Target, the C-terminal domain-containing transcriptional coactivator p15 (PC4) protein of Crassostrea gigas: MSTTQCSLELGNERYIQACTLDNGERRVDIREWKSSENRQFPTKKGISLNLQLFKTLTLSIDLIDTALTKKEDLNYHIGANIFLTIKGDSPCVNIRKYWKPENEENLVPTKKGICLRPLEYLNLKLHLSSIEKAVPELETIEPCFLQDNQLGMLRFAMCNPLEYQNW

Starting minibinder: MKTEELIKKYAKQLEKYIQILAIVLSELERSSKEGDEESIRRLIRLARFIIVRIEKIIIVIIYLAKKNQ

Backbone model:
Amino acid sequence: MSTTQCSLELGNERYIQACTLDNGERRVDIREWKSSENRQFPTKKGISLNLQLFKTLTLSIDLIDTALTKKEDLNYHIGANIFLTIKGDSPCVNIRKYWKPENEENLVPTKKGICLRPLEYLNLKLHLSSIEKAVPELETIEPCFLQDNQLGMLRFAMCNPLEYQNW
Amino acid sequence: MKTEELIKKYAKQLEKYIQILAIVLSELERSSKEGDEESIRRLIRLARFIIVRIEKIIIVIIYLAKKNQ
Repeated sequence: MSTTQCSLELGNERYIQACTLDNGERRVDIREWKSSENRQFPTKKGISLNLQLFKTLTLSIDLIDTALTKKEDLNYHIGANIFLTIKGDSPCVNIRKYWKPENEENLVPTKKGICLRPLEYLNLKLHLSSIEKAVPELETIEPCFLQDNQLGMLRFAMCNPLEYQNW
Repeated sequence: MKTEELIKKYAKQLEKYIQILAIVLSELERSSKEGDEESIRRLIRLARFIIVRIEKIIIVIIYLAKKNQ
């Protein structure tokens, strides 16, 4: 159960929401909803980001925009095996959790994620300031790879893809 | 903390990782001369890990530098 502080439209019944869980944890949810009889219900097509993951996403906007403009592939890990991916000529930005099958070198996508169409991604960018205003603690949050105690933390799953966890 | 201060902070962290990478590469050269294949594998994986971290920090510094304009 959660309380929503901010809900902003991305288009096509997709929303970005700043939420607070019952335990007080703040999350940013990016998700497709479905309308039924004057009510909206969340679907499984979405991703829930803690503030550290969301901060990493916001700091990666220039990287995403560069890949879109140059029509280049993007495969960028933001933490917890969540990747930002773009396939060359495709204008969609995929934010998705991956998992590593046993005895496999490559990661496999899960159903936890969302592929943002160009206008939806543009709206996400335009809403970032509103989310940051609703969640002011984001200003002081750092991605895991920027924390000072990094030598001992090189193996943390939050920062590293699953294929590096056995180091 | 101001954007310029963050850039300086993250540049110092970047310098730290570059120094660690230099140490790892020196150890890799020594392990190669000794034929220690297990050490070679571990050091290559560590070097790749450090390089990924360096790249991530650079991406953040570039973002902050553009925002500061």

The binder's first helix lies against the target's Glu142 and Leu146. Its second runs from the target's Trp167 and Asn160, across Phe145 and Tyr76, to a helix bearing Leu59, Asp62 and Leu63. Every structure and binding outcome here comes from prediction, not experiment. All swaps are in the binder, and residues numbered above 69 are always the target's.

The opening round is Tyr10→Phe/Gln13→Glu. Tyr10 hydrogen-bonds to Glu142 and rests on it and Leu146, while Gln13 hydrogen-bonds to the Leu146 backbone. The predicted effect is strongly unfavorable, and no reliable pose emerges. Losing the hydroxyl could be responsible, as could adding a carboxylate near an acidic surface.

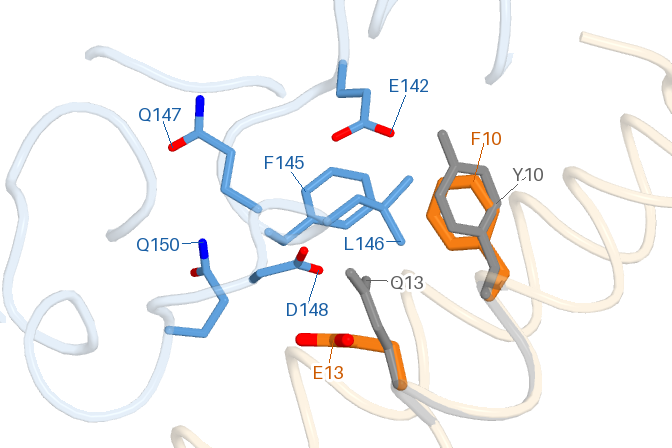
Tyr10→Phe/Gln13→Glu laid onto the earlier pose near Glu142, Leu146 and Asp148, with old side chains gray, new ones orange and target residues blue. Dashes in these pictures mark polar contacts in a single prediction; the text goes by what most predictions agree on, which may be fewer bonds.

Phe49→Leu replaces a ring lying on Asn160 and Trp167. Compared with the starting design, it is predicted to enhance affinity and becomes the incumbent. Leucine keeps Asn160 and trades Trp167 for Leu154, while the binder's Arg48 gains Tyr164. The smaller side chain may settle more easily here.

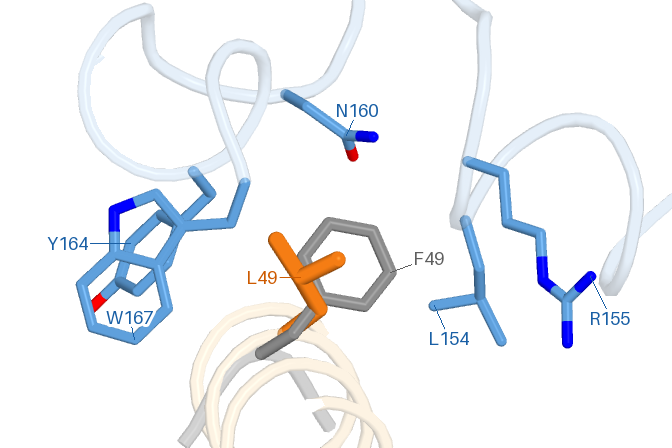
Phe49→Leu with the target's Leu154, Asn160 and Trp167.

Arg45→Leu/Leu49→Val changes the residues touching Trp167 and Leu154/Asn160, respectively. Computed binding comes out about equal, so the incumbent stays. Leu45 still meets Trp167, and Val49 turns to Tyr164 and Trp167, suggesting that this end accepts more than one packing arrangement.

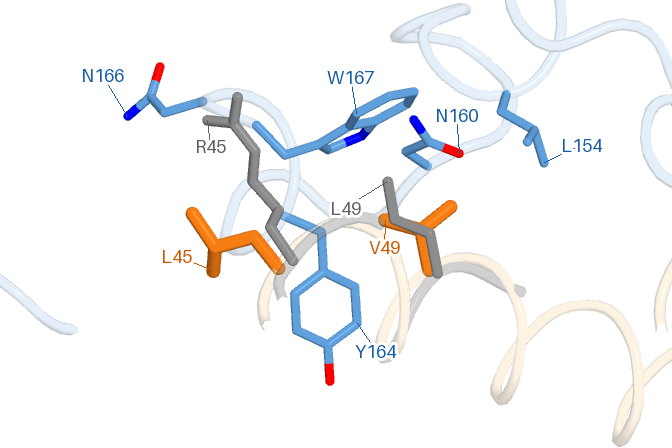
Arg45→Leu/Leu49→Val with the target's Leu154, Asn160, Tyr164 and Trp167.

Lys56→Trp alters a side chain that lies along Tyr76 and Phe145 and hydrogen-bonds to the His77 backbone. Once it is made, the modelled interaction is badly undermined, with no dependable pose. Lysine offers a slim aliphatic stem and a donor at its tip, a combination that a bulky indole probably cannot imitate.

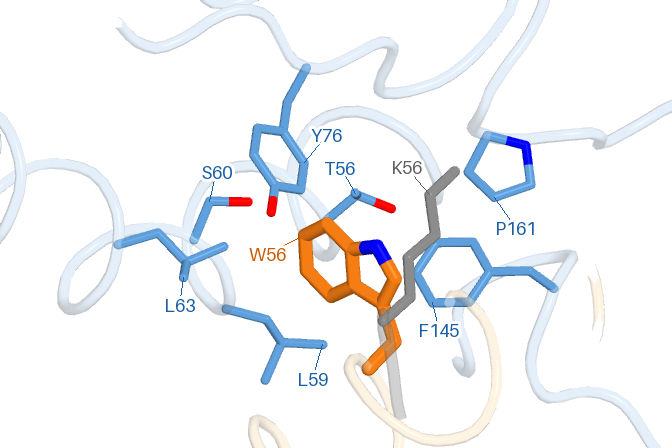
Lys56→Trp with the target's Leu59, Tyr76 and Phe145.

In Arg45→Tyr/Tyr63→Leu, the arginine starts on Trp167 and the tyrosine on the target's Leu59 and Asp62. The prediction is sharply unfavorable, and the binder cannot be placed with confidence. Since position 45 has tolerated leucine, I suspect the lost ring at 63, though the pair cannot be separated.

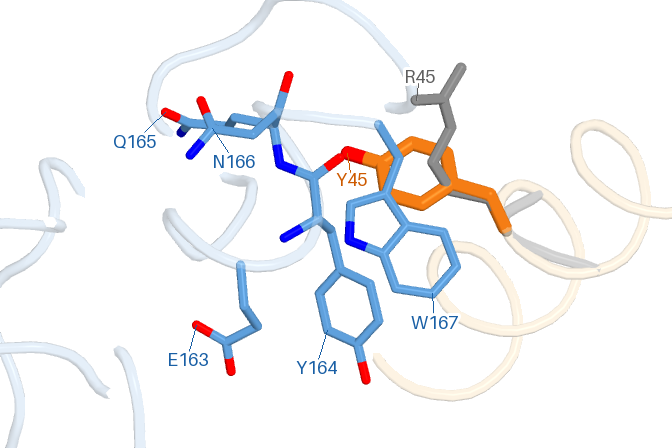
Arg45→Tyr, laid onto the earlier pose, with the target's Glu163, Tyr164 and Trp167.

Gln13→Lys/Val52→Ile takes on the hydrogen bond to the Leu146 backbone and a contact with Tyr164, respectively. The pair is predicted to raise affinity, and both swaps are kept. Lys13 retains the hydrogen bond, leans on Leu146 and forms a salt bridge with Asp148, while Ile52 stays on Tyr164. The charge pairing is an attractive explanation, but the larger isoleucine may contribute.

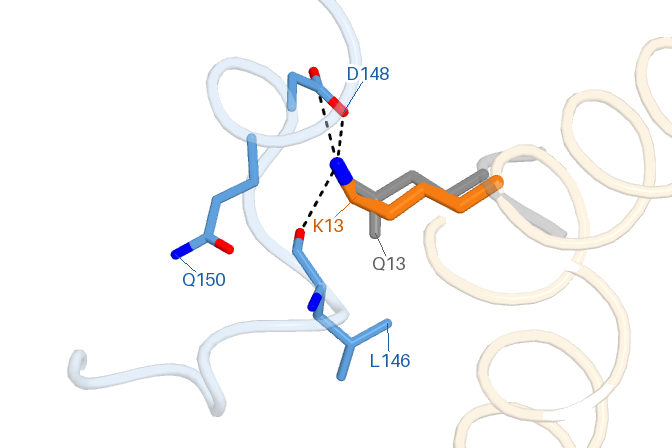
Gln13→Lys with the target's Leu146, Asp148 and Gln150.

Arg53→Phe replaces a residue that now touches Phe145 and hydrogen-bonds to Asn160. Predicted binding comes out stronger, making this the incumbent. The ring sits against Phe145 and Cys159, a nonpolar patch that probably suits it better than a charge. Nearby, the binder's Arg45, Arg48 and Ile52 move onto Leu162, and contacts with Tyr164 and Trp167 lapse.

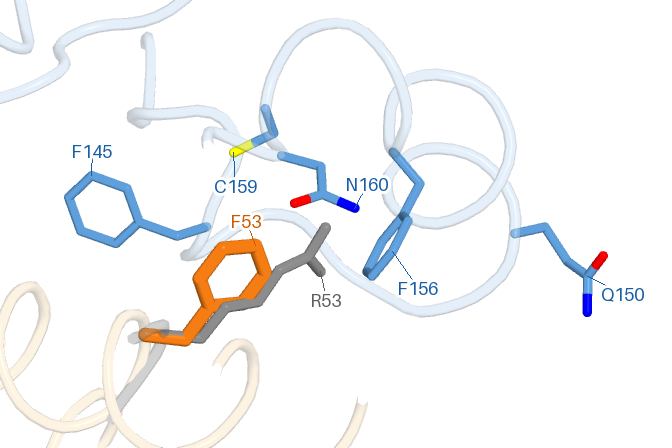
Arg53→Phe with the target's Phe145, Cys159 and Asn160.

Lys56→Asn/Tyr63→Trp revisits the lysine on Tyr76, His77 and Phe145, and the tyrosine on the target's Leu59. The modelled interaction is greatly weakened. Asn56 still touches both aromatics but hydrogen-bonds to Tyr76 instead of the His77 backbone, and Trp63 keeps Leu59. Asparagine may be too short, although the larger ring could also be at fault.

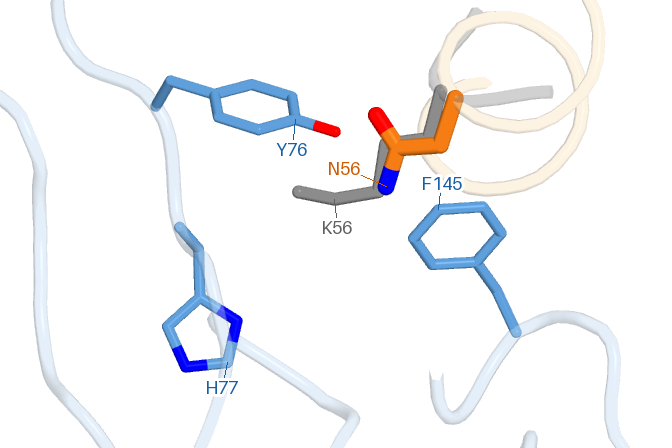
Lys56→Asn with the target's Tyr76, His77 and Phe145.

Arg45→Val/Arg48→Ile exchanges two arginines, the first hydrogen-bonded to the Leu162 backbone and the second resting on that residue. The prediction shows essentially no effect, and neither swap is kept. Val45 makes no lasting contact, Ile48 only grazes Leu162, and the binder's Ile52 lets go of it. These peripheral contacts seem to be worth little.

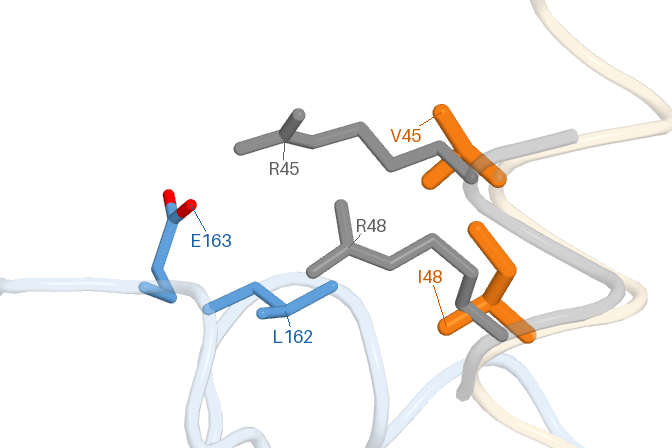
Arg45→Val/Arg48→Ile with the target's Leu162 and Glu163.

Next is Leu49→Asn/Tyr63→Leu, where the leucine currently lies on Phe156 and Asn160 and the tyrosine on the target's Leu59. It is predicted to reduce affinity severely. The pose shifts: Asn49 keeps only Asn160, and the binder's Leu63 touches the target's Leu59 and Asp62. Tyr63→Leu has now figured in two large losses, but a polar residue at 49 could hurt too.

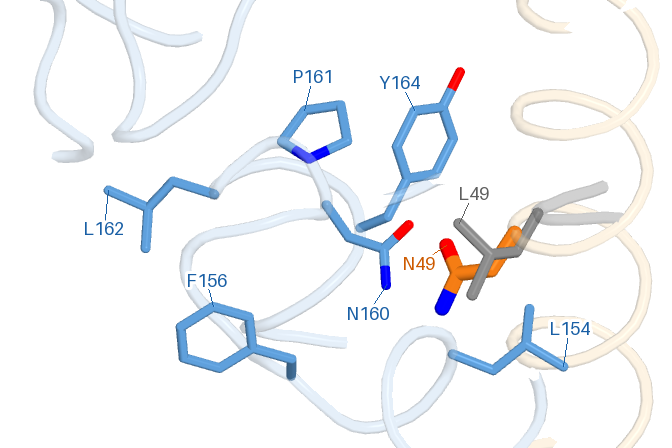
Leu49→Asn with the target's Phe156, Asn160 and Leu162.

Ile59→Val trims a side chain touching the target's Leu63 and Tyr76. Computed binding comes out about level, and the isoleucine stays. Valine holds Leu63 but no longer reaches Tyr76, so that extra reach appears dispensable.

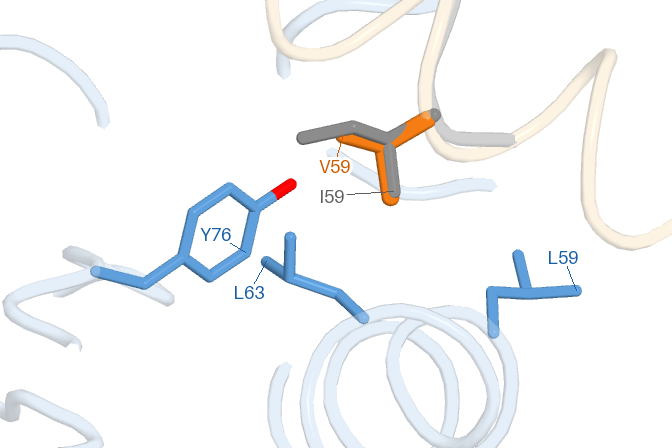
Ile59→Val with the target's Leu59, Leu63 and Tyr76.

Leu64→Phe enlarges a residue with no persistent target contact. The modelled interaction is preserved, and the incumbent stands. The ring reaches the target's Leu59, but perhaps adds little because the binder's Val60 and Tyr63 already cover it.

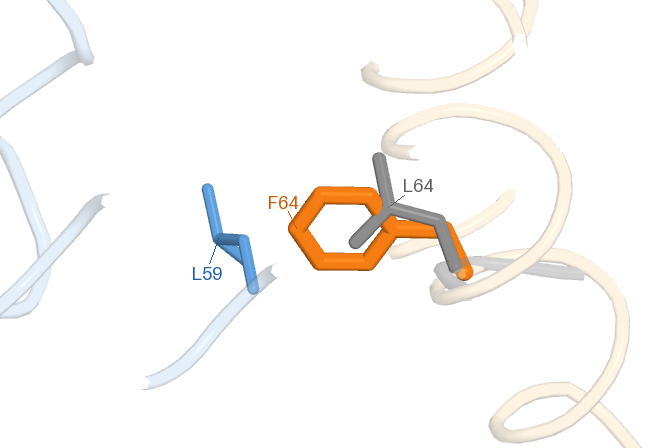
Leu64→Phe with the target's Leu59.

Leu6→Phe likewise starts from a residue that makes no regular contact. It has no appreciable predicted effect and is not kept. The ring merely brushes Glu139, an unpromising partner for a hydrophobe.

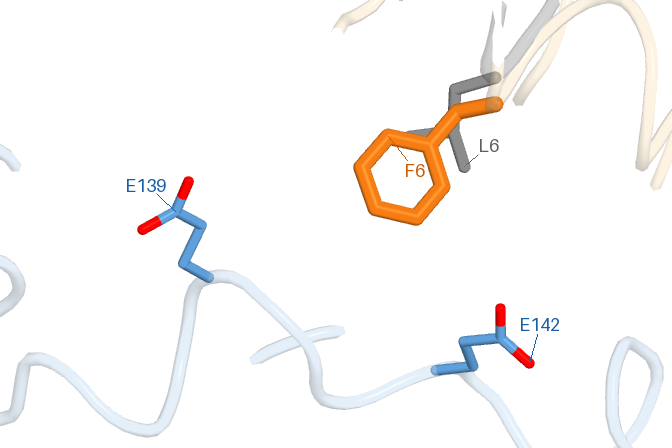
Leu6→Phe with the target's Glu139 and Glu142.

Ile57→Trp changes a residue seated on Phe145 and Leu146. It is predicted to lower affinity greatly. Tryptophan keeps both partners and even hydrogen-bonds to the Phe145 backbone, but the binder's Tyr10 loses its packing on Glu142, and Lys13 its packing on Leu146. The bulk probably pushes the first helix away.

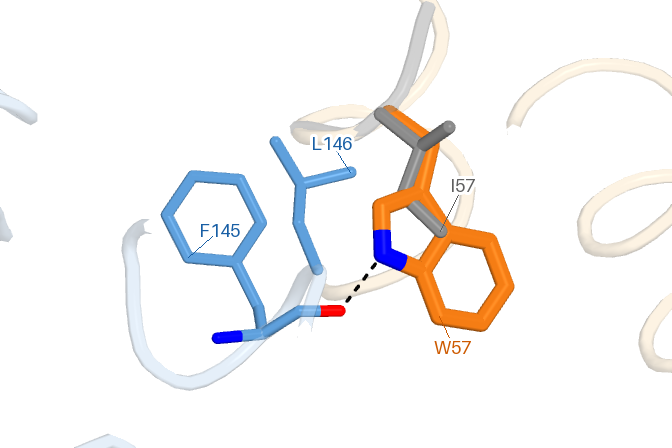
Ile57→Trp with the target's Phe145 and Leu146.

Phe53→Asn replaces the ring on Phe145 and Cys159. Predicted binding comes out weaker than for the incumbent. Asparagine leaves both partners for Phe156, and new contacts from the binder's Tyr17 and Arg45 evidently do not compensate. As with arginine, a polar group seems a poorer match for this patch.

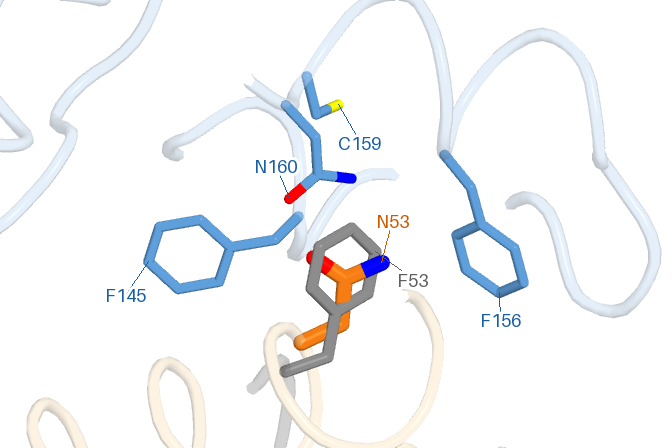
Phe53→Asn with the target's Phe145, Phe156 and Cys159.

Tyr17→Arg/Lys67→Arg involves a tyrosine that only skims Phe145 and a lysine with no stable partner. The modelled interaction is strengthened, and both swaps are carried forward. Arg17 hydrogen-bonds to the Phe145 backbone, while Arg67 takes over the salt bridge to the target's Asp62 from the binder's Lys66. Arginine's reach may help at either position.

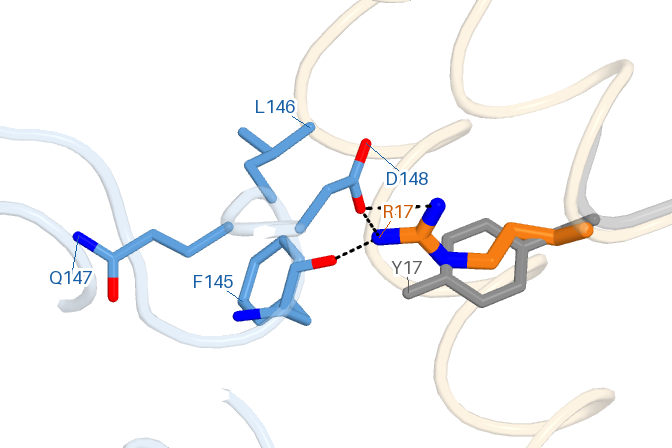
Tyr17→Arg with the target's Phe145, Leu146 and Asp148.

Phe53→Tyr/Lys56→Val alters the ring on Phe145 and Cys159 together with the lysine on Tyr76, His77 and Phe145. The prediction is heavily unfavorable and gives no trustworthy pose. Valine cannot supply lysine's hydrogen bond, which fits the other losses at 56, though the added hydroxyl at 53 may also be unwelcome.

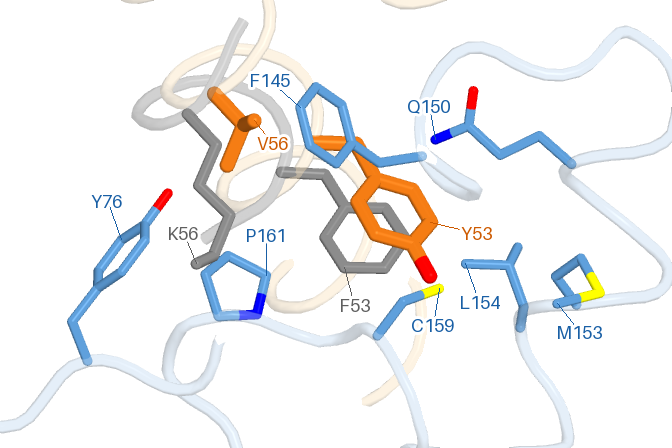
Phe53→Tyr/Lys56→Val with the target's Tyr76, Phe145 and Cys159.

Tyr10→Ser/Arg48→Glu replaces the tyrosine on Glu142 and Leu146 and the arginine on Leu162. It is predicted to reduce affinity steeply. Ser10 loses Glu142 and scarcely reaches Leu146, the binder's Val60 also loses Leu146, and Glu48 hydrogen-bonds to Tyr164. The missing tyrosine is the likelier cause, although the charge reversal is not tested alone.

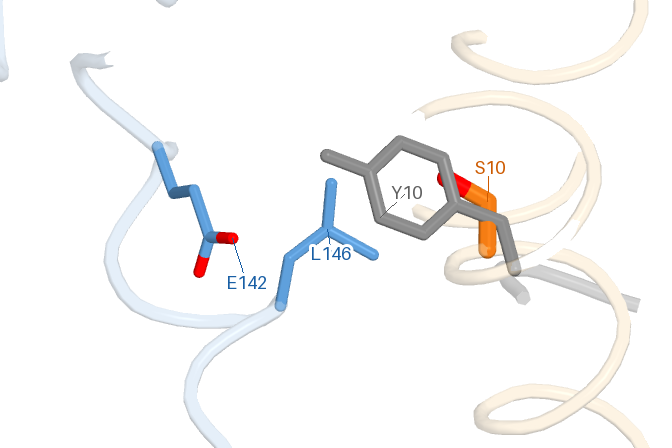
Tyr10→Ser with the target's Glu142 and Leu146.

The best design overall carries Gln13→Lys/Tyr17→Arg/Phe49→Leu/Val52→Ile/Arg53→Phe/Lys67→Arg. It has a confidently modelled interface and is predicted to bind far better than the start.

Its sequence: MKTEELIKKYAKKLEKRIQILAIVLSELERSSKEGDEESIRRLIRLARLIIIFIEKIIIVIIYLAKRNQ

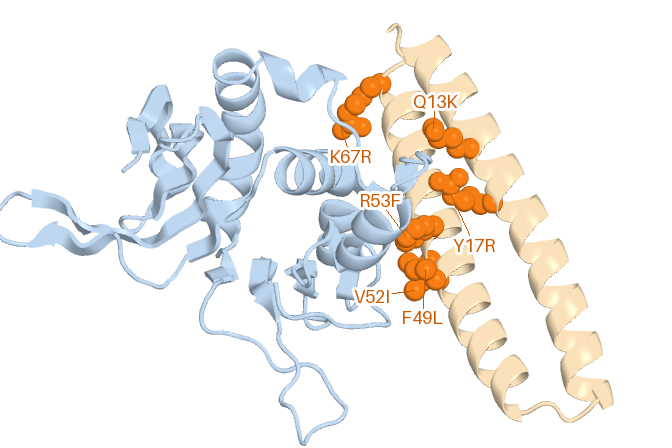
The whole final complex, with the target pale blue, the binder pale orange and side chains that differ from the start as orange spheres.

The predictions favor a close-fitting nonpolar center over the target's Phe145 and Leu146, supplied by the binder's Phe53, Ile57 and Val60. They also favor leucine over phenylalanine at binder position 49, and a long, slim lysine at 56 that reaches the His77 backbone. Around this center, the preferred binder has Lys9 and Tyr10 on Glu142, Lys13 on Asp148, Arg17 on the Phe145 backbone, and Tyr63 and Arg67 on the target's Leu59 and Asp62. The evidence for 10, 13, 17, 63 and 67 comes only from paired swaps, and Lys9 and Val60 are never varied.

The predictions argue against tryptophan at 56 or 57 and arginine or asparagine at 53, and more tentatively against replacing either Tyr10 or Tyr63. Binder positions 6, 45, 48, 59 and 64 tolerate some hydrophobic replacements, but with no predicted gain.